# Fitting a nanobody to a mixed polar and hydrophobic surface

How does a binder grip a surface where acids, hydrophobic side chains and bare backbone lie side by side? Each polar group it covers gives up water and needs a new partner, while each hydrophobic patch needs a close fit. That is the problem posed by the strands and loops of this site on the MSMEG_0570 family nitrogen starvation response protein from Cyanophyceae.

Target sequence: MPAVTFDIVWPDGSQDQFYSPSTVVHDYFQVGQGYALADFVHRSQTALTLASKRVEQRYGSPCSLALRQLQRVEQKASTFMDQPNAQVTILANDH

Starting nanobody: QLQLVESGGGLVQAGGSLRLSCTASGRSSYMGWFRQGPGKEREFVALISRKDGTTYYADSVKGRFTISRDNAKNTLYLQMNSLKSEDTAVYYCAALIFDSSSEERKTYWGKGTRVTVSS

Here is the predicted structure of the unmutated complex.
């Protein structure tokens, strides 16, 4: 089950790398798409929880990296919750 | 170390057009525009990829603004059409860089250029 990474840009222009241990994340995010902040958080919660469960089913324990990624998403997103037009943008890995 | 110099701001009537430019001293994975209106937080406007030219727009500017890049001149443009009073802001050029040696992502900012849209 190949790991997936892509870059994101937060509403303030700061960048992050989004990690998932499973390609299931492609069912929830499109490269080149912007998402409202709340929608991004909801999709992240769903996708990373499912990715961790798929790792657990295959290898016997949850994926700590996926759950840590979700925690970081939730923490960072909380700093923007008061911004009415906040948007997170999904970029290709363009390094 | 990366330097960004914006130009093209000014006073324009609602419904008018304006073109912003940004000259960069170095290369970046993405370049783009952010803006900060009076009493507001800085917000995303547009990005363009250096590699393949893919563009990204905030919903509030789609269909009115066009981002483009001249790689030979290392210059970024923002064509702003059908301007509205809510487009009044300082517009900042941004360059998004991944520093592979430190694995840190950095965003470099210009000093900004002021756009005022009057009715």
């Amino acid at each position: 089950m190949p790991a997936v990474t892509f870059d994101i840009v937060w509403p303030d222009g700061s960048q992050d790398q989004f990690y998932s241990p499973s390609t299931v994340v492609h069912d929830y995010f499109q490269v080149g798409q912007g998402y409202a902040l709340a929608d991004f958080v909801h999709r992240s919660q769903t996708a990373l929880t499912l990715a961790s469960k798929r790792v657990e089913q295959r290898y016997g324990s949850p994926c700590s990296l996926a759950l840590r990624q979700l925690q970081r998403v939730e923490q960072k997103a909380s700093t923007f919750m008061d911004q009415p037009n906040a948007q997170v943008t999904i970029l290709a890995n363009d390094h | 170390q990366l330097q960004l110099v914006e130009s093209g701001g000014g006073l324009v009537q609602a419904g008018g057009s304006l073109r912003l430019s940004c000259t960069a001293s170095g290369r970046s994975s993405y370049m783009g525009w952010f803006r900060q209106g009076p009493g507001k937080e800085r917000e995303f406007v547009a990005l363009i990829s250096r590699k393949d030219g893919t563009t990204y727009y905030a919903d509030s500017v789609k269909g009115r603004f066009t981002i483009s890049r001249d790689n030979a001149k290392n210059t970024l443009y923002l064509q702003m059409n059908s301007l509205k009073s809510e487009d009044t802001a300082v517009y900042y050029c941004a360059a998004l860089i991944f520093d592979s040696s430190s694995e840190e992502r950095k965003t470099y900012w210009g000093k900004g250029t002021r756009v005022t849209v009057s009715s």

Residues are numbered sequentially along each chain, without an antibody scheme. All structures and binding effects here come from computation rather than experiment.

At the start, binder Tyr30 and Tyr56 lie against target Leu91, and binder Arg105 pairs with target Asp7. Binder Leu96, Thr107 and Trp109 meet the target strand carrying Gly13 and Gln15. Each mutant is made from the running best, initially this design.

1. Y30L, L96Q and K106S bring a large predicted loss of affinity. Beforehand, binder Tyr30 touches target Leu91 and Asp94 and hydrogen-bonds to the Ala92 backbone, while binder Leu96 and the Lys106 backbone meet target Gln15. The mutant cannot be placed reliably on the target, so its contacts are unknown and no single substitution takes the blame.

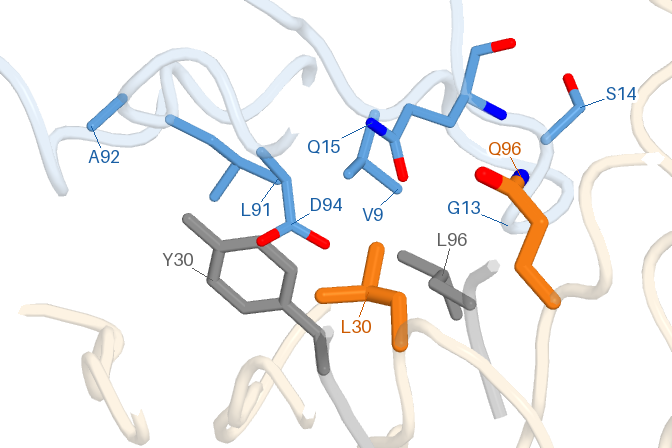
Y30L and L96Q near target Gly13, Gln15, Leu91 and Asp94, with old side chains gray, new ones orange and target residues blue. Each close-up shows one of several predicted models, with close polar atoms joined by dashes; a bond that most other predictions lack is treated as absent in the text.

2. With S29H and Y30R, predicted binding is better than that of the running best. Binder His29 rests against target Asp94, which serine only grazes. Binder Arg30 keeps the contacts with target Leu91 and Ala92 and adds salt bridges to Asp7 and Asp94. Charge pairing, removal of the tyrosine or the histidine's packing could each contribute. Both substitutions are carried forward.

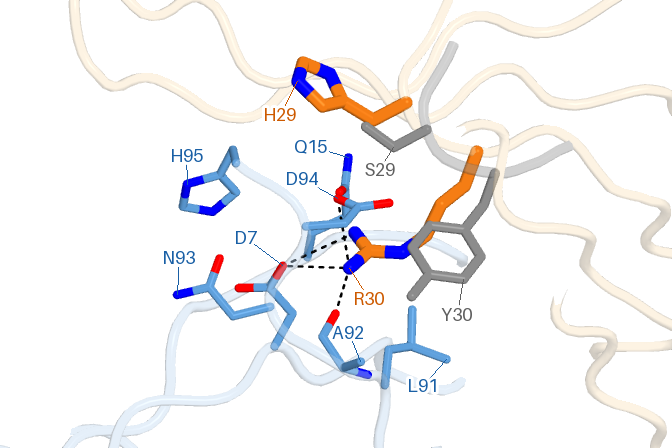
S29H and Y30R beside target Asp7, Leu91, Ala92 and Asp94.

3. Swapping in R30S, F98N and T107S is expected to leave a much weaker binder. Serine is too short to replace the links from binder Arg30 to target Asp7 and Asp94, and F98N removes the ring lying on target His95. Whether position 107 still bonds to target Gly13 is unknown, since no dependable complex emerges.

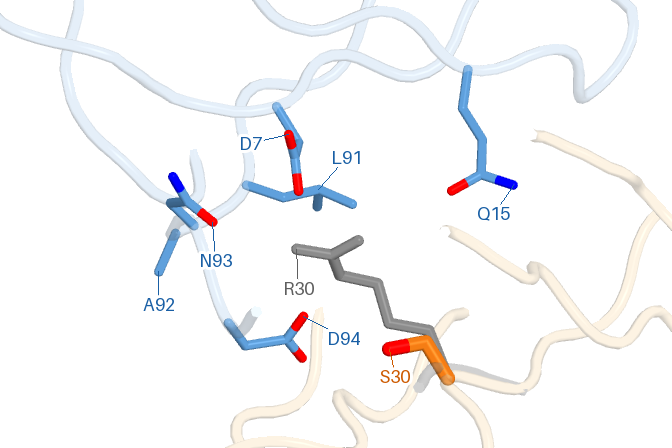
R30S, laid onto the earlier design's pose, near target Asp7, Leu91 and Asp94.

4. Relative to the running best, Y56Q and L96T make the modelled interaction far weaker. Binder Tyr56 covers target Gly32, Thr89 and Leu91 and bonds to the Ala92 backbone, while binder Leu96 leans on target Gln15. Smaller, more polar replacements plausibly give up packing in both places, though the mutant's position is too uncertain to show it.

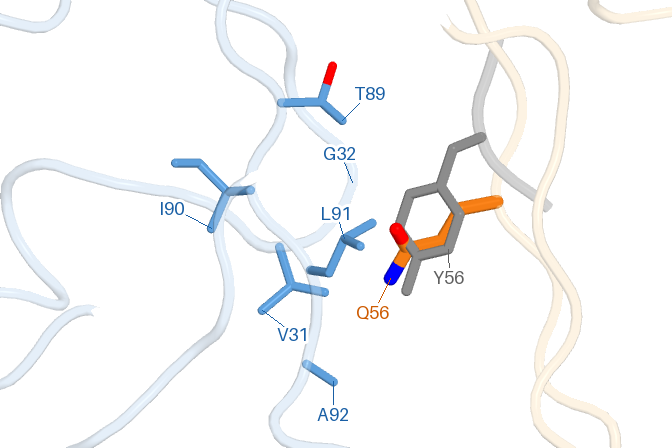
Y56Q near target Gly32, Thr89, Leu91 and Ala92.

5. With D99R and E103S in the binder, predicted binding holds steady. Neither position makes a lasting target contact before or after. Making the binder more positive at these spots seems to offer little, despite the acids in the site, and the running best stays.

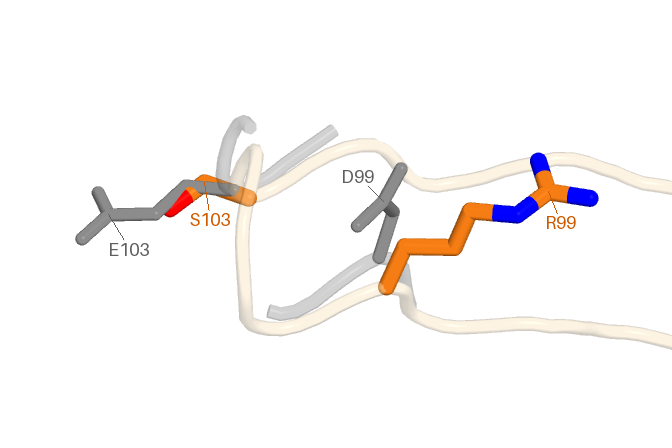
D99R and E103S, with no target residue close enough to draw.

6. For Y56G, F98L and T107S, the prediction is a large loss of affinity. Binder Gly56 loses all of tyrosine's contacts, and binder Leu98 only brushes target His95. Binder Ser107 preserves the hydrogen bond to target Gly13, which suggests that the missing rings are the larger cost. New contacts elsewhere, including binder Phe44 on target Thr89, do not compensate.

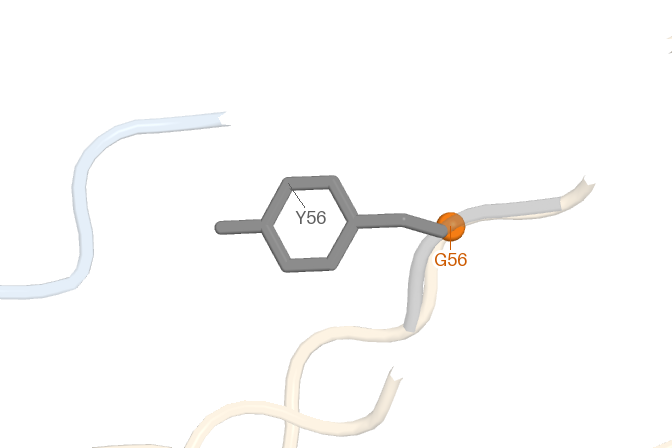
Y56G, with the old binder laid onto the new pose and no target residue near enough to draw.

7. The R30Y and R105P mutant is predicted to bind far worse than the running best. Both binder arginines form salt bridges with target Asp7, and Arg105 also lies along target Gln15, Asp16 and Gln17. Taking away both partners of that acid may be costly, but there is no trustworthy bound arrangement to inspect.

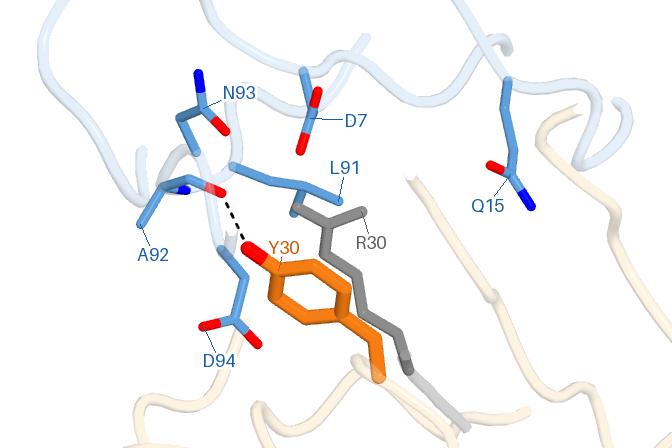
R30Y near target Asp7, Leu91, Ala92 and Asp94.

8. Swapping in D99R alone is expected to leave about as good a binder. Neither aspartate nor arginine steadily touches the target from here, in agreement with mutant 5. The substitution is set aside.

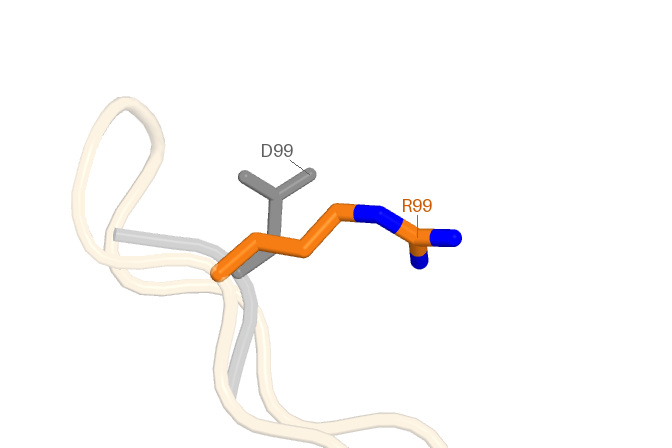
D99R, with no target residue within drawing distance.

9. K51Y makes the predicted interaction weaker than in the running best. Both side chains sit against target Asp94, and binder Phe44 gains a contact with target Thr89, so the contacts do not explain the decline. Losing a positive charge near the acid is one possibility, although the lysine shows no salt bridge.

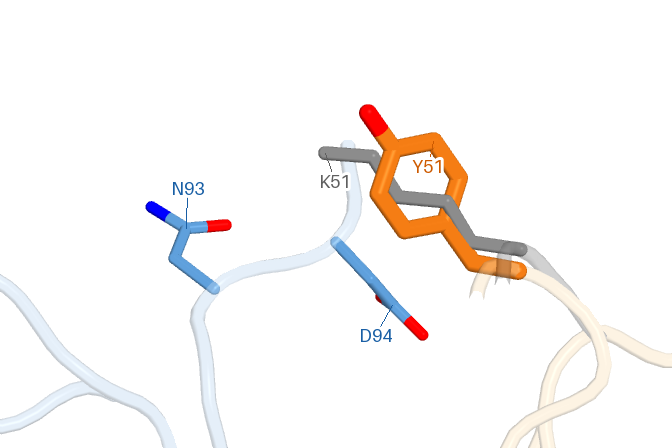
K51Y beside target Asn93 and Asp94.

10. With E104T and R105P, computed binding worsens sharply. Binder position 104 has no stable contact in either form. Binder Pro105 still touches target Gln15 but loses arginine's salt bridge to Asp7 and its packing along Asp16 and Gln17. Proline, which also constrains the loop's backbone, is the likelier cause.

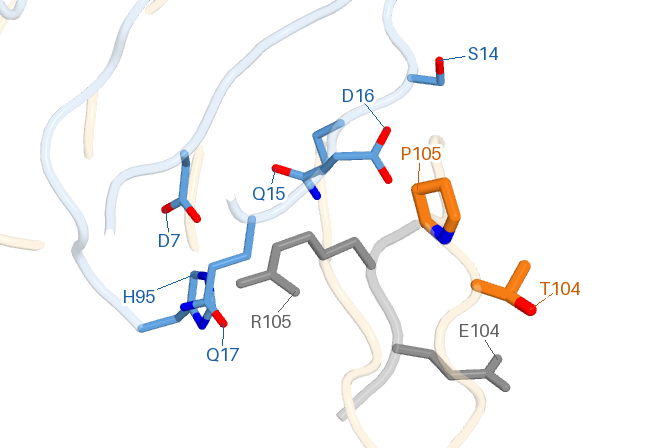
E104T and R105P near target Asp7, Gln15, Asp16 and Gln17.

11. L96Y, D99R and E104T bring a large predicted gain of affinity. Binder Tyr96 keeps leucine's contact with target Gln15 and reaches on to Gly13, packing against it and hydrogen-bonding to its backbone. Glycine has no side chain, which leaves room for a ring and its hydroxyl to approach. Binder positions 99 and 104 still lack steady contacts. Elsewhere, binder Phe34 and Leu47 settle onto target Val9, while binder Lys106 loses its backbone bond to target Gln15. All three substitutions are carried forward.

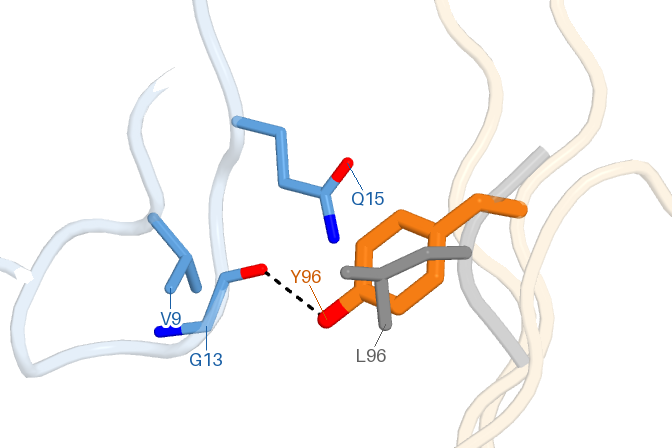
L96Y beside target Val9, Gly13 and Gln15.

12. With R30Y alone, predicted binding is far worse than that of the running best. Tyrosine retains the contacts with target Leu91 and Ala92 but loses the salt bridges to Asp7 and Asp94 and a hydrogen bond to Gln15. Position 30 clearly matters, though this comparison cannot separate the loss of arginine from a poor fit of the ring.

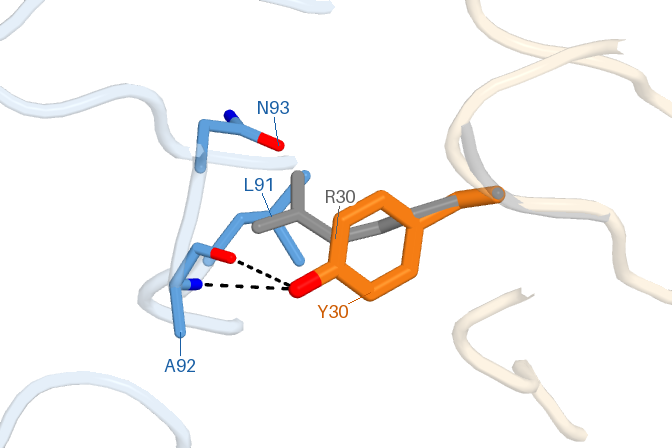
R30Y, with the old binder laid onto the new pose, near target Leu91, Ala92 and Asn93.

13. Swapping in Y96L is expected to leave a much weaker binder. Leucine touches target Gln15 but no longer reaches Gly13, and binder Phe34 and Leu47 leave target Val9. Hydrogen bonds regained by binder Lys106 and Thr107 do not make up for it. Because Arg99 and Thr104 remain in the binder, this reversal isolates Tyr96 as the main source of the gain in mutant 11.

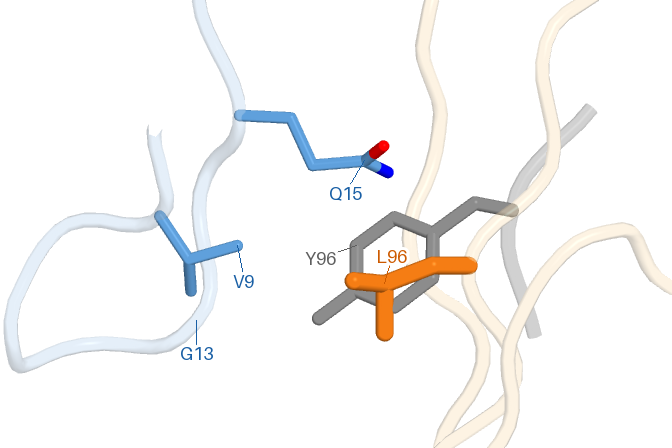
Y96L beside target Val9, Gly13 and Gln15.

14. R30V makes the modelled interaction neither appreciably stronger nor weaker. Valine merely grazes target Leu91, every polar contact of binder Arg30 disappears, and even binder Arg105 loses its salt bridge to target Asp7. New contacts may compensate, among them a backbone hydrogen bond between binder Phe44 and target Pro11. That bond also appears in mutant 12, however, so tyrosine's penalty probably involves its own bulk as well as the missing charge. The running best keeps Arg30.

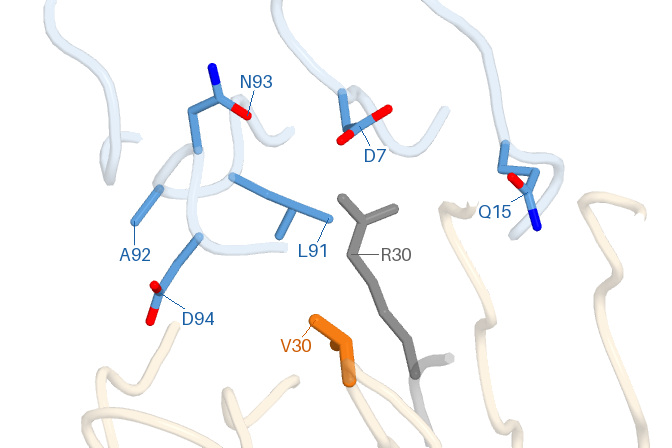
R30V near target Asp7, Gln15, Leu91 and Asp94.

15. With S49W, Y96R and R105S, predicted binding worsens greatly. The replaced binder residues hold separate parts of the site: Ser49 bonds to target Asp94, Tyr96 to target Gly13, and Arg105 to target Asp7. Tryptophan may also crowd a space that suits serine. With no credible docked structure, these effects cannot be untangled.

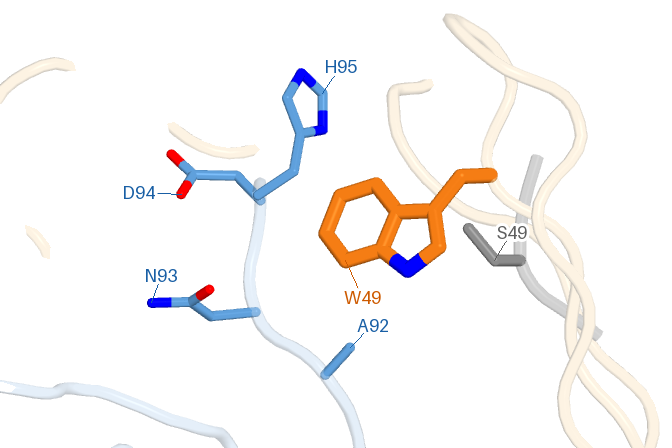
S49W near target Ala92, Asn93, Asp94 and His95.

16. For T107A, the prediction is a gain of affinity. In the running best, binder Thr107 no longer makes a steady target contact, while alanine lightly touches target Gly13. Binder Thr104 now packs against target Asp16 and hydrogen-bonds to it, although binder Leu47 and Phe98 lose contact with target Val9 and His95, respectively. Trimming an idle side chain may let the loop settle differently. The substitution is carried forward.

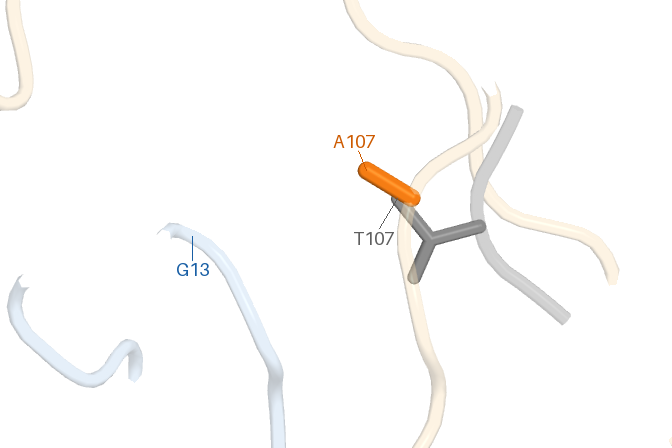
T107A beside target Gly13.

17. The R30Y and Y96L mutant is predicted to bind far worse than the running best. It removes the arginine that spans target Asp7 and Asp94 and the tyrosine that reaches target Gly13. Its bound position is unresolved, but the outcome agrees with the separate reversals in mutants 12 and 13.

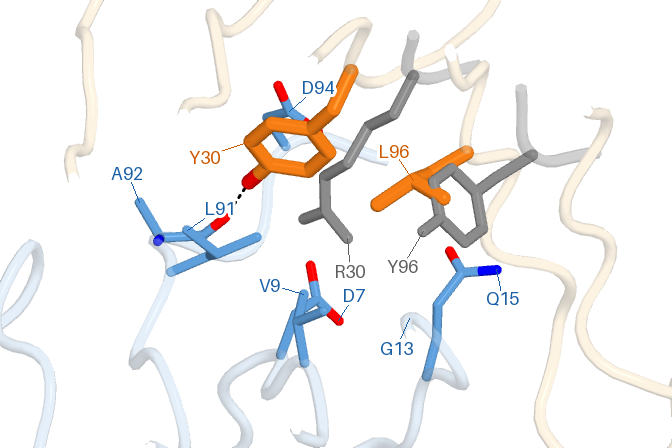
R30Y and Y96L near target Asp7, Gly13, Gln15 and Asp94.

18. Swapping in R30D, S49K and Y96N is expected to leave a far weaker binder. The nanobody shifts, and its Lys49 forms salt bridges with target Asp7 and Asp94, but binder Asp30 puts a negative charge beside that same Asp94. Binder Asn96 hydrogen-bonds to target Gly13 and Gln15 without covering the glycine, and binder Arg105 loses its salt bridge. Repulsion and lost packing plausibly outweigh the new polar contacts.

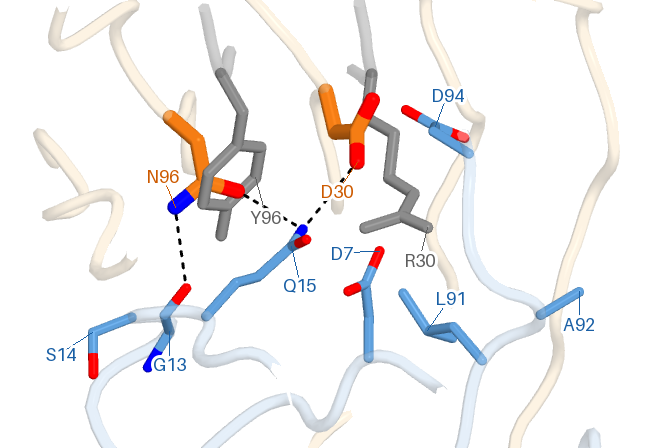
R30D and Y96N near target Asp7, Gly13, Gln15 and Asp94.

The best design overall is mutant 16, which carries S29H, Y30R, L96Y, D99R, E104T and T107A. It is predicted to bind far better than the starting nanobody, and its interface is modelled with confidence.

Final sequence: QLQLVESGGGLVQAGGSLRLSCTASGRSHRMGWFRQGPGKEREFVALISRKDGTTYYADSVKGRFTISRDNAKNTLYLQMNSLKSEDTAVYYCAAYIFRSSSETRKAYWGKGTRVTVSS

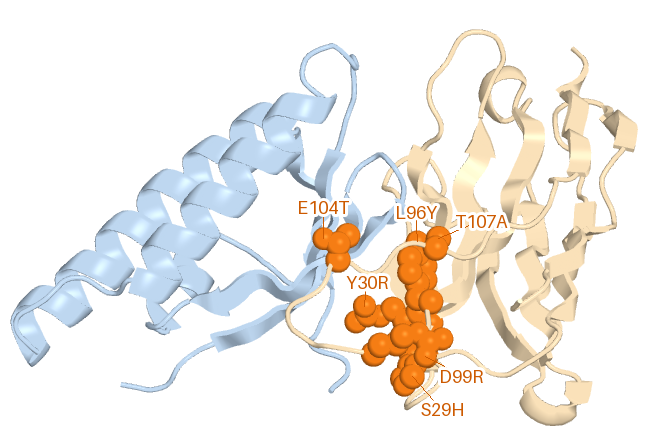
The final complex, with the target pale blue, the binder pale orange and side chains that differ from the start as orange spheres.

What does this target want from a binder? The predictions most clearly favor tyrosine at binder position 96, where one side chain both covers target Gly13 and Gln15 and bonds to the glycine's backbone. With that tyrosine present, they prefer a small alanine to threonine at binder position 107. At binder position 30, arginine links target Asp7 and Asp94, yet compact valine does about as well, so those salt bridges appear to be one workable option.

The predictions also favor keeping binder Tyr56 on target Leu91, binder Phe98 by the target loop around Asp94, and binder Arg105 beside target Asp7 and Gln15, although that evidence comes from combined substitutions. They disfavor tyrosine at binder positions 30 and 51 and leucine at 96, and less certainly an acid at 30 or proline at 105. Positive charge added away from the contact surface, as at binder position 99, brings no predicted benefit.